# Substitutions in a minibinder against Perkinsus POP5

The target was ribonuclease P/MRP protein subunit POP5 from Perkinsus, possibly a single domain of it, and the binder was a 71-residue miniprotein.

Target sequence: MAGRVSSRYLVLELQPADGQSSIANVIKTSLEKEVRAAIHTNFGDYGAAMIGQVTKVAEVVDITPRRVIAVIKTPAFHTEDCVGSLDTSLRSVKVGSGREMPIKFRVVAIVGSAPNVRKRILYYMVEGLGVADEKKLKTISERLDTLT

Starting binder sequence: SREARRRRLERQLAANQALAAALEPKVEAARRRNGPGGGSEAEQAEEESLVYRHKMARNRIVLLQVLLADL

A model of the two together, with the target as the first chain:
Amino acid sequence: MAGRVSSRYLVLELQPADGQSSIANVIKTSLEKEVRAAIHTNFGDYGAAMIGQVTKVAEVVDITPRRVIAVIKTPAFHTEDCVGSLDTSLRSVKVGSGREMPIKFRVVAIVGSAPNVRKRILYYMVEGLGVADEKKLKTISERLDTLT
Amino acid sequence: SREARRRRLERQLAANQALAAALEPKVEAARRRNGPGGGSEAEQAEEESLVYRHKMARNRIVLLQVLLADL
């Protein structure tokens, strides 16, 4: 069944709303709940069933304590609805301490495959952000290599 | 074309490998000159610049290897 529906990966950059607070260690399952709640708020029970249940947070990686990449996998047909729901309703994330942290986000890329997610994030880290930490780059590359 | 893209990426990889190799002895020399206490402000800035450029060349190699493997 999973192979019948084309997926898209939303590559989101999360930053603290205050520009200063740490949002490292976003709790993946909590973010997934917030994404699904955003979809439910914007599309009701129908959207929760058709979009929310098949939308998931595939990965979360910390580039810095104030810059976190979240990868959201959603059906290709519903990509715009998912982005719109997040724009309207995604305002905070829960981090490892249990705190709810206000955030802002932007869509860095929308890509059609897991290998392209890895390439796009690594490209962004090196060419966009100038990340010089080789250990961090390799660690994140290895985590993204397991993405499905 | 895919072949043209491969050749371009391979040239970029070779260039960054050469750059990293050229920077490595310069970083080492700057560190020896400055020692644990560091040199003047200008000498410390030069060392920091060389270290950054070396690290970035190395990270571009990692990126290019990923791009080539997935081509």
């Amino acid at each position: 069944m999973a192979g019948r529906v084309s997926s898209r990966y939303l590559v989101l950059e999360l930053q603290p709303a205050d520009g200063q607070s740490s949002i490292a260690n976003v709790i993946k399952t909590s973010l997934e709940k917030e994404v699904r709640a955003a979809i439910h708020t914007n599309f009701g029970d129908y959207g929760a069933a058709m979009i929310g249940q098949v939308t998931k947070v595939a990965e979360v990686v910390d580039i810095t304590p104030r810059r976190v990449i979240a990868v959201i996998k959603t059906p290709a047909f519903h990509t715009e609805d998912c982005v719109g729901s997040l724009d309207t309703s995604l305002r905070s994330v829960k981090v490892g301490s249990g705190r709810e942290m206000p955030i802002k986000f932007r869509v860095v890329a929308i890509v059609g495959s897991a290998p392209n997610v890895r390439k796009r994030i690594l490209y962004y880290m090196v060419e966009g952000l100038g990340v010089a930490d080789e250990k961090k780059l390799k660690t994140i590359s290895e985590r993204l290599d397991t993405l499905t | 074309s895919r072949e043209a893209r491969r050749r371009r990426l391979e040239r970029q990889l070779a260039a960054n490998q050469a750059l990293a190799a050229a920077l490595e002895p310069k970083v080492e020399a700057a560190r020896r000159r400055n020692g644990p206490g560091g040199g003047s402000e200008a000498e410390q800035a030069e060392e920091e610049s060389l270290v950054y450029r070396h690290k970035m060349a190395r990270n571009r190699i990692v990126l290019l290897q990923v791009l080539l493997a997935d081509l």

The site comprised a helical stretch of the target from Arg118 to Glu127, a loop from Gly130 to Asp133, and a further helix bearing Glu134, Leu137 and Lys138. It offered nonpolar side chains, exposed backbone and charges of both signs. The binder met it mainly with its second helix, from Tyr52 to Leu67, followed by Asp70 in the tail.

Every structure and effect described here was computed by modelling the complex, and none was measured. Each trial altered the incumbent, the best design up to that point, and was compared with it. Substitutions always refer to the binder.

## Trial 1: N59D and D70A

Together, N59D and D70A were predicted to be strongly deleterious, and the variant could not be placed reliably on the target. Binder Asn59 had hydrogen-bonded to the backbone of target Val131 and Ala132, while Asp70 had formed a salt bridge with target Lys119. Aspartate lacks the hydrogen-bond donor of asparagine and would bring negative charge near target Glu134; alanine cannot form a salt bridge. Either could have mattered, and neither was kept.

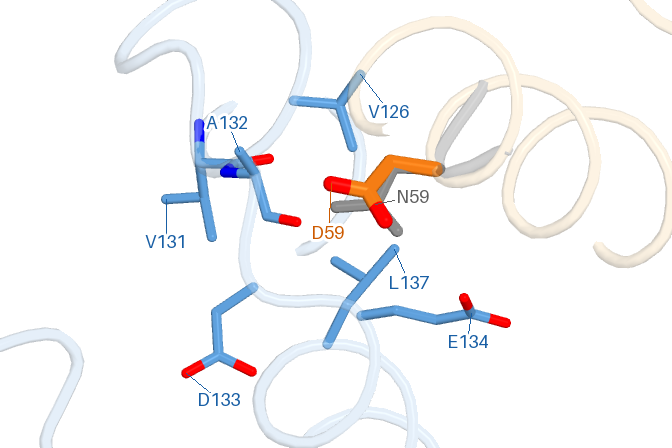
N59D overlaid on the earlier pose near target Val131, Ala132 and Glu134, with the old side chain gray, the new one orange and target residues blue. Throughout, dashed lines are the polar contacts of just the one model drawn; the text follows the consensus of the predictions, so the two can differ.

## Trial 2: R60K and L63V

The prediction for R60K with L63V was also strongly deleterious, with no dependable binding mode. Binder Arg60 had paired with target Glu127, and Leu63 had rested against target Leu122, Tyr123 and Val126. Both substitutions look conservative, but lysine offers fewer hydrogen-bonding options than arginine, and valine is shorter than leucine and less suited to a helix. The starting design remained the incumbent.

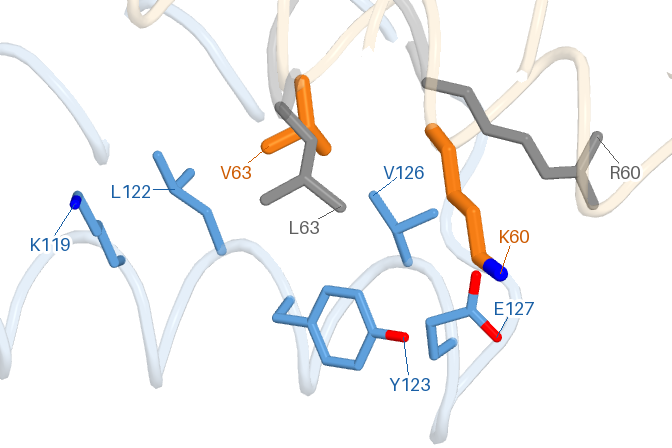
L63V and R60K beside target Leu122, Tyr123, Val126 and Glu127.

## Trial 3: R58F and R60Q

Combining R58F with R60Q had a large deleterious effect in the prediction, and the pair was discarded. The binder's arginines had formed salt bridges on opposite flanks of the site, Arg58 with target Glu134 and Arg60 with target Glu127. Neither replacement carries a charge, which may explain why the model found no convincing complex.

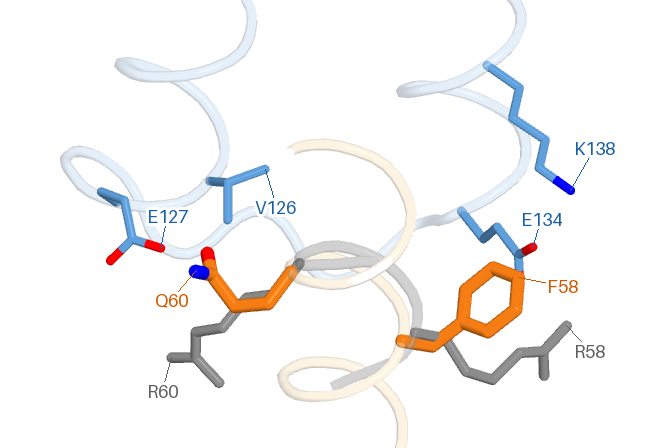
R58F and R60Q overlaid on the earlier pose near target Glu127 and Glu134.

## Trial 4: E48R

E48R was predicted to be neutral, and the incumbent stood. Position 48 lies in the binder's second helix, ahead of the binding segment. Neither glutamate nor arginine made lasting contact with the target, consistent with the indifference to a reversal of charge.

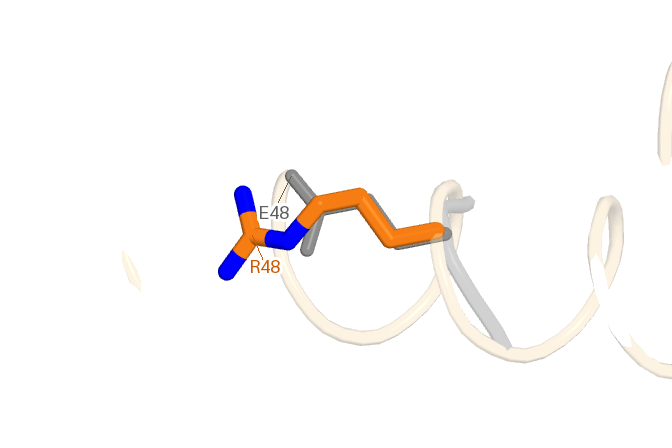
E48R, with no target residue near enough to be drawn.

## Trial 5: S40T and L67F

S40T with L67F was predicted to be beneficial and gave a new incumbent. Binder Leu67 had lain against target Lys119, whereas Phe67 reached Tyr123 as well. An aromatic ring can cover both the hydrocarbon stem of a lysine and a neighboring tyrosine, so it was the likelier source of the gain. Loop residue 40 stayed clear of the target before and after, although a contribution from it could not be excluded.

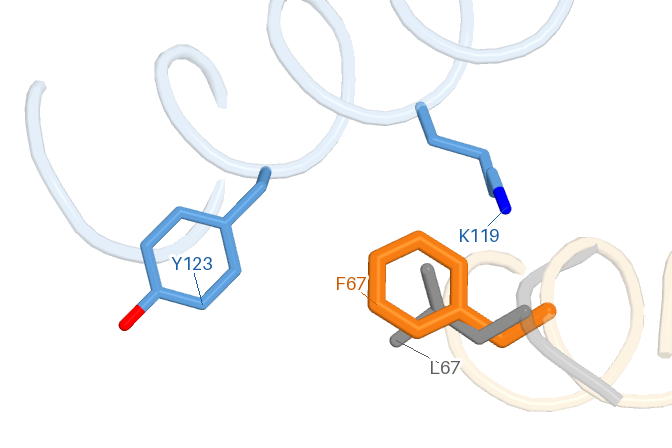
L67F beside target Lys119 and Tyr123.

## Trial 6: H54L

On its own, H54L was predicted to be strongly deleterious, and it was rejected. Neither histidine nor leucine engaged the target steadily, yet the salt bridge between binder Arg58 and target Glu134 disappeared. Position 54 is one helical turn from Arg58 and may have helped to orient it, but the contacts did not reveal how.

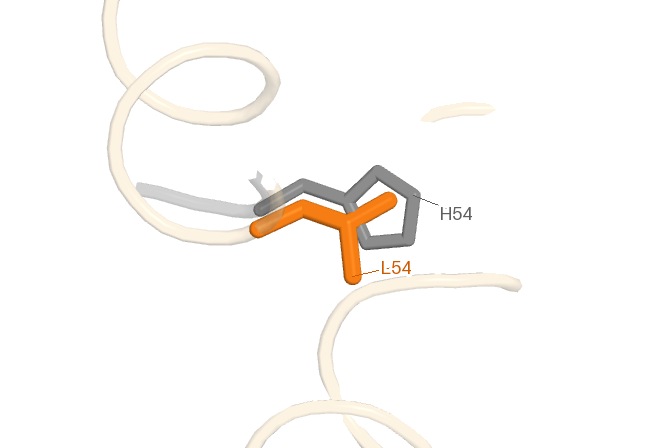
H54L, with no target residue within drawing distance.

## Trial 7: R60Q and F67R

A strongly deleterious prediction followed R60Q with F67R, and the incumbent was retained. Glutamine removed the charge that had paired with target Glu127, while arginine put a positive charge where the binder's ring had met target Lys119 and Tyr123. Lost attraction and new repulsion were both plausible, but no trustworthy structure emerged to distinguish them.

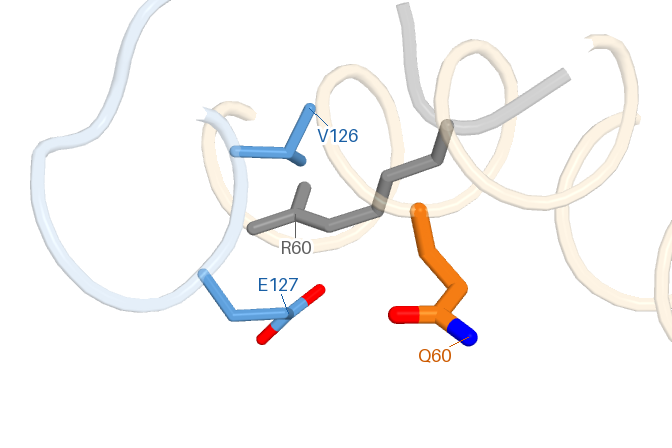
R60Q near target Val126 and Glu127.

## Trial 8: F67E

F67E alone was predicted to be highly deleterious, leaving the binder's placement uncertain. Glutamate might seem a natural partner for target Lys119, but Phe67 had been packing against that residue and Tyr123. The result suggested that an opposite charge could not replace this nonpolar cover. Phe67 stayed.

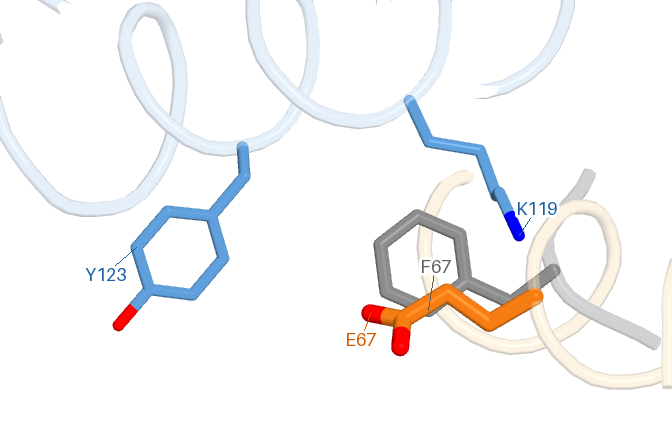
F67E beside target Lys119 and Tyr123.

## Trial 9: R5Y and D70P

The pair R5Y and D70P was predicted to be beneficial and was carried forward. Arg5, in the binder's first helix, had sat close to the like-charged target Lys119, while Asp70 had formed a salt bridge with that lysine. Neither Tyr5 nor Pro70 kept a steady target contact. Relief of repulsion may have outweighed the lost attraction, or proline may have restrained the tail. In either case, the salt bridge was dispensable in this combination.

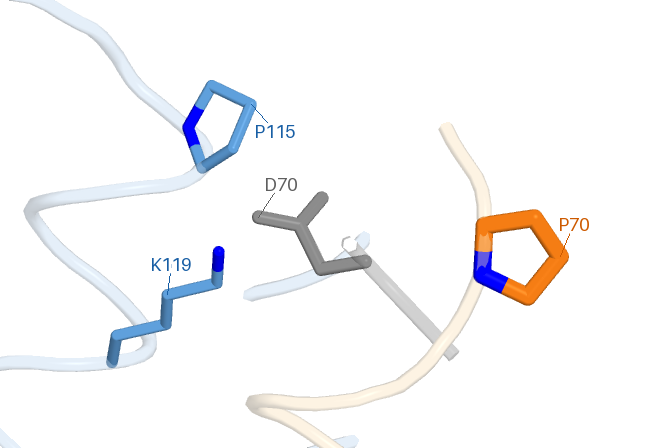
D70P near target Pro115 and Lys119.

## Trial 10: K55P and L63E

K55P with L63E was severely deleterious in the prediction, yielded no credible complex and was dropped. Binder Lys55 had leaned on target Ala132, and proline there would interrupt the backbone hydrogen bonding of the binding helix. Glutamate at 63 would press a charge onto the nonpolar patch of target Leu122, Tyr123 and Val126. Either might have sufficed.

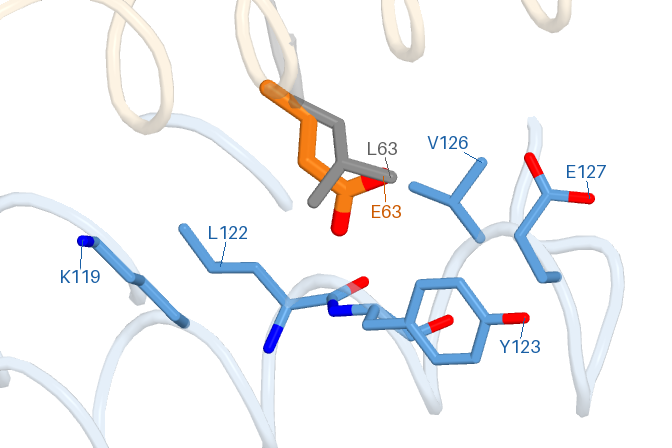
L63E overlaid on the earlier pose near target Leu122, Tyr123 and Val126.

## Trial 11: M56V and N59P

M56V and N59P were jointly predicted to be strongly deleterious, so neither was adopted. Binder Met56 had spread across target Val126, Gly130 and Ala132, a span that valine would struggle to cover. Proline at 59 would forfeit the asparagine's hydrogen bonds to the target loop and could kink the helix. The modelled complex was too uncertain to confirm either explanation.

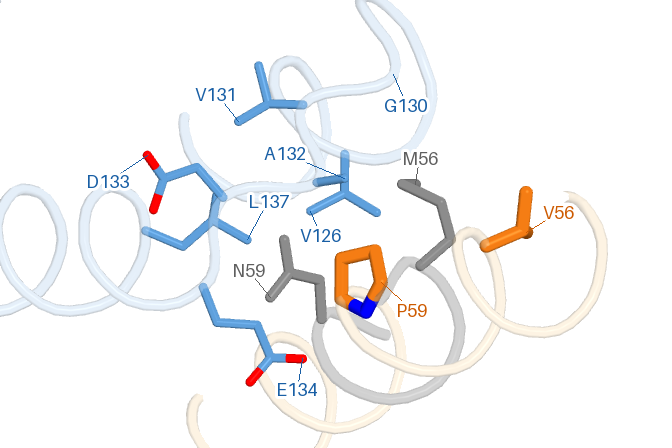
N59P and M56V beside target Val126 and the loop from Gly130 to Asp133.

## Trial 12: M56F

The single substitution M56F was predicted to be strongly deleterious, with no well-defined docking, and Met56 was kept. Both side chains are nonpolar, so shape was the probable cause. Flexible methionine could follow the surface formed by target Val126, Gly130 and Ala132, where a broad, rigid ring might not fit.

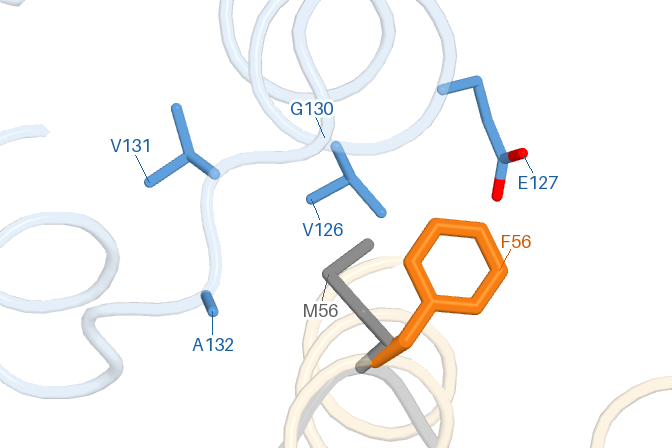
M56F overlaid on the earlier pose near target Val126, Gly130 and Ala132.

## Trial 13: L63W and F67Q

Prediction marked L63W with F67Q as highly deleterious, and the incumbent held. Tryptophan may have been too bulky for the space binder Leu63 had filled against target Leu122, Tyr123 and Val126. Glutamine also replaced the ring beside target Lys119 with a polar amide. No reliable arrangement was found, and the two effects could not be separated.

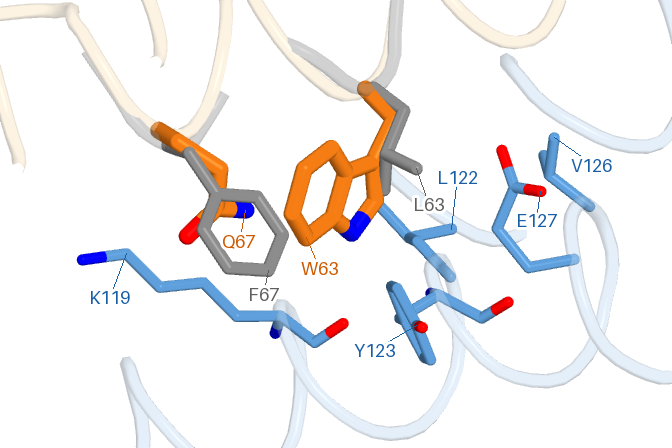
L63W and F67Q overlaid on the earlier pose near target Lys119, Leu122, Tyr123 and Val126.

## Trial 14: M56F and L63Q

M56F with L63Q was predicted to be strongly deleterious and was set aside, again without a settled binding mode. Binder Met56 and Leu63 had both touched target Val126, so the pair altered that packing from either side. Because M56F had been so damaging alone, the trial said little about glutamine at 63.

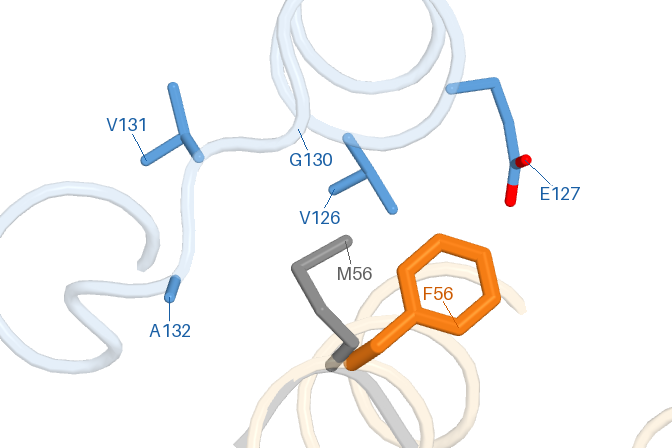
M56F overlaid on the earlier pose beside target Val126, Gly130 and Ala132.

## Trial 15: K55I and F67E

For K55I with F67E, the predicted effect was strongly deleterious, and the incumbent was unchanged. Isoleucine replaced the lysine that had touched target Ala132, while glutamate again displaced the ring at target Lys119 and Tyr123. F67E alone had already prevented reliable placement, so the same result here showed only that Ile55 offered no rescue.

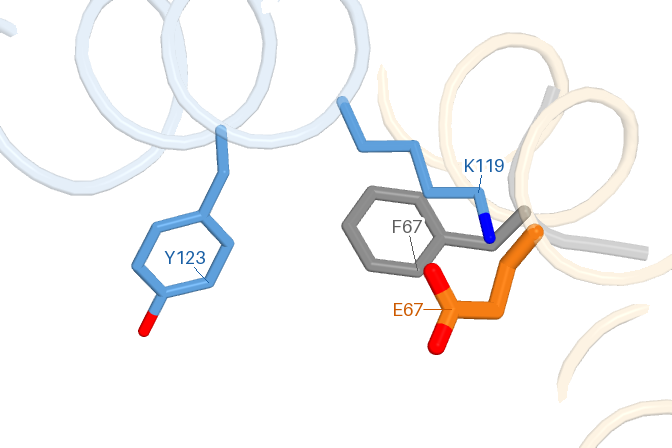
F67E next to target Lys119 and Tyr123.

## Trial 16: F67I

By itself, F67I was predicted to be severely deleterious, gave no dependable complex and was not kept. Leucine had been tolerated here in the starting design, so nonpolar character was apparently not enough. Isoleucine branches next to the backbone, which may have kept it from lying along target Lys119 as leucine and phenylalanine had.

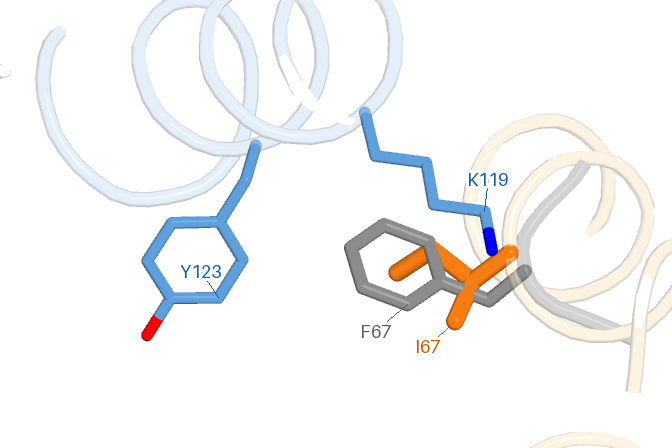
F67I overlaid on the earlier pose near target Lys119 and Tyr123.

## Trial 17: K55G

K55G was predicted to be beneficial, and the variant became the incumbent. Lys55 had packed against target Ala132, which glycine only grazed. Binder Arg58 now lay against target Glu134, though also near the like-charged Lys138, while binder Asn59 lost its packing on Glu134 and its hydrogen bond to the Ala132 backbone. Glycine usually destabilizes helices, but removing the side chain may have let this one settle differently against the loop. The mixed contact changes did not fully explain the gain.

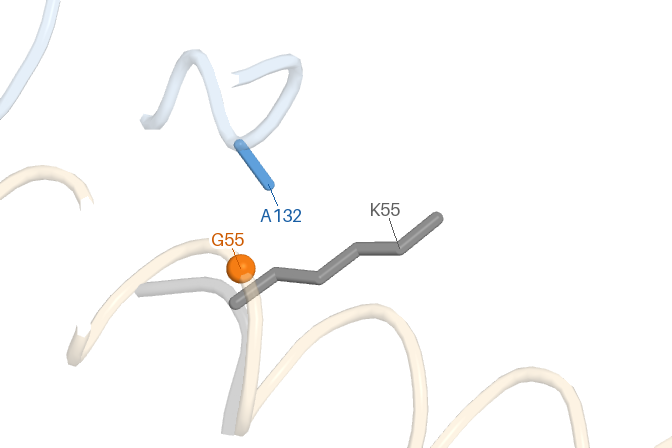
K55G beside target Ala132.

## Trial 18: M56R and F67L

M56R with F67L was predicted to be deleterious, though not severely, and was not carried forward. Arg56 preserved packing against target Gly130 and Ala132 and hydrogen-bonded to the Val126 backbone, in place of methionine's packing on that residue. Binder Asn59 also came to rest on Ala132. Leu67 touched target Lys119 but not Tyr123. The new hydrogen bond seemingly did not repay the lost nonpolar contact, although either substitution could have been responsible.

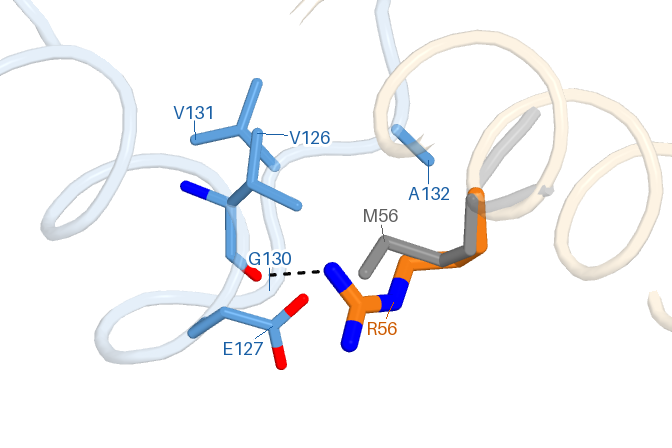
M56R beside target Val126, Gly130 and Ala132.

## Trial 19: E48R and V62I

A beneficial effect was predicted for E48R with V62I, and both were retained. Binder Val62 had touched only target Leu137, whereas the longer Ile62 also packed against Glu134 and Lys138. Arg48 made no steady target contact and had been neutral in the starting design. This pointed to the fuller packing of isoleucine as the probable cause, although V62I was not tested alone.

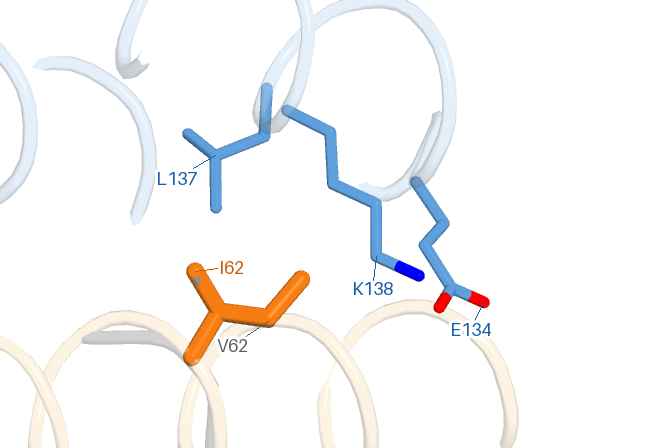
V62I beside target Glu134, Leu137 and Lys138.

## What the predictions favor at this site

The best design came from trial 19 and carried R5Y, S40T, E48R, K55G, V62I, L67F and D70P. It was predicted to be far better than the start, with a confidently modelled interface.

Final binder sequence: SREAYRRRLERQLAANQALAAALEPKVEAARRRNGPGGGTEAEQAEERSLVYRHGMARNRIILLQVFLAPL

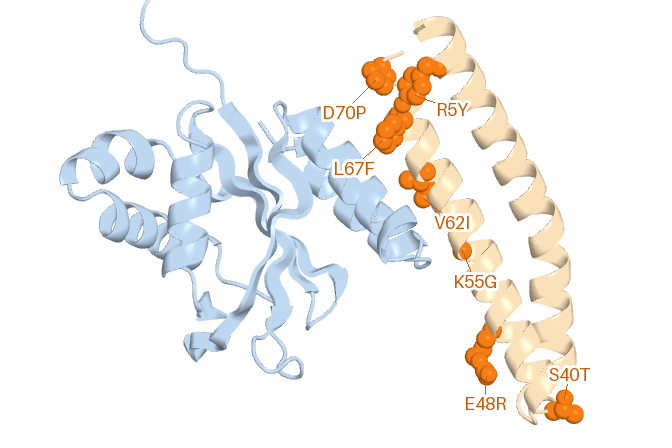
The final complex, with the target pale blue, the binder pale orange and side chains that differ from the start shown as orange spheres.

The predictions favor a helix with a closely fitted nonpolar face. That face has flexible Met56 over target Val126, Gly130 and Ala132; Ile62 against Glu134, Leu137 and Lys138; Leu63 on Leu122, Tyr123 and Val126; and Val66 against Arg118 and Leu122. Phenylalanine is preferred at 67, on target Lys119, although its contact with Tyr123 did not persist in the final model.

Polar groups complete the fit. Binder Tyr52 hydrogen-bonds to the target backbone at Gly130, and Asn59 does so at Val131 and Asp133. Binder Arg58 and Arg60 pair with target Glu134 and Glu127, respectively. Positions 58, 59, 60 and 63 were changed only alongside other substitutions, and 52 and 66 were never varied, so their individual requirements are less certain. Glycine is favored over lysine at 55, and His54 is worth keeping despite its lack of direct contact.

The predictions argue most directly against leucine at 54, phenylalanine at 56, and glutamate or isoleucine at 67. Paired substitutions also caution against proline within the binding helix, loss of the flanking arginines, and changes in size or polarity at 63. Throughout, side-chain shape appears to matter as much as chemical class.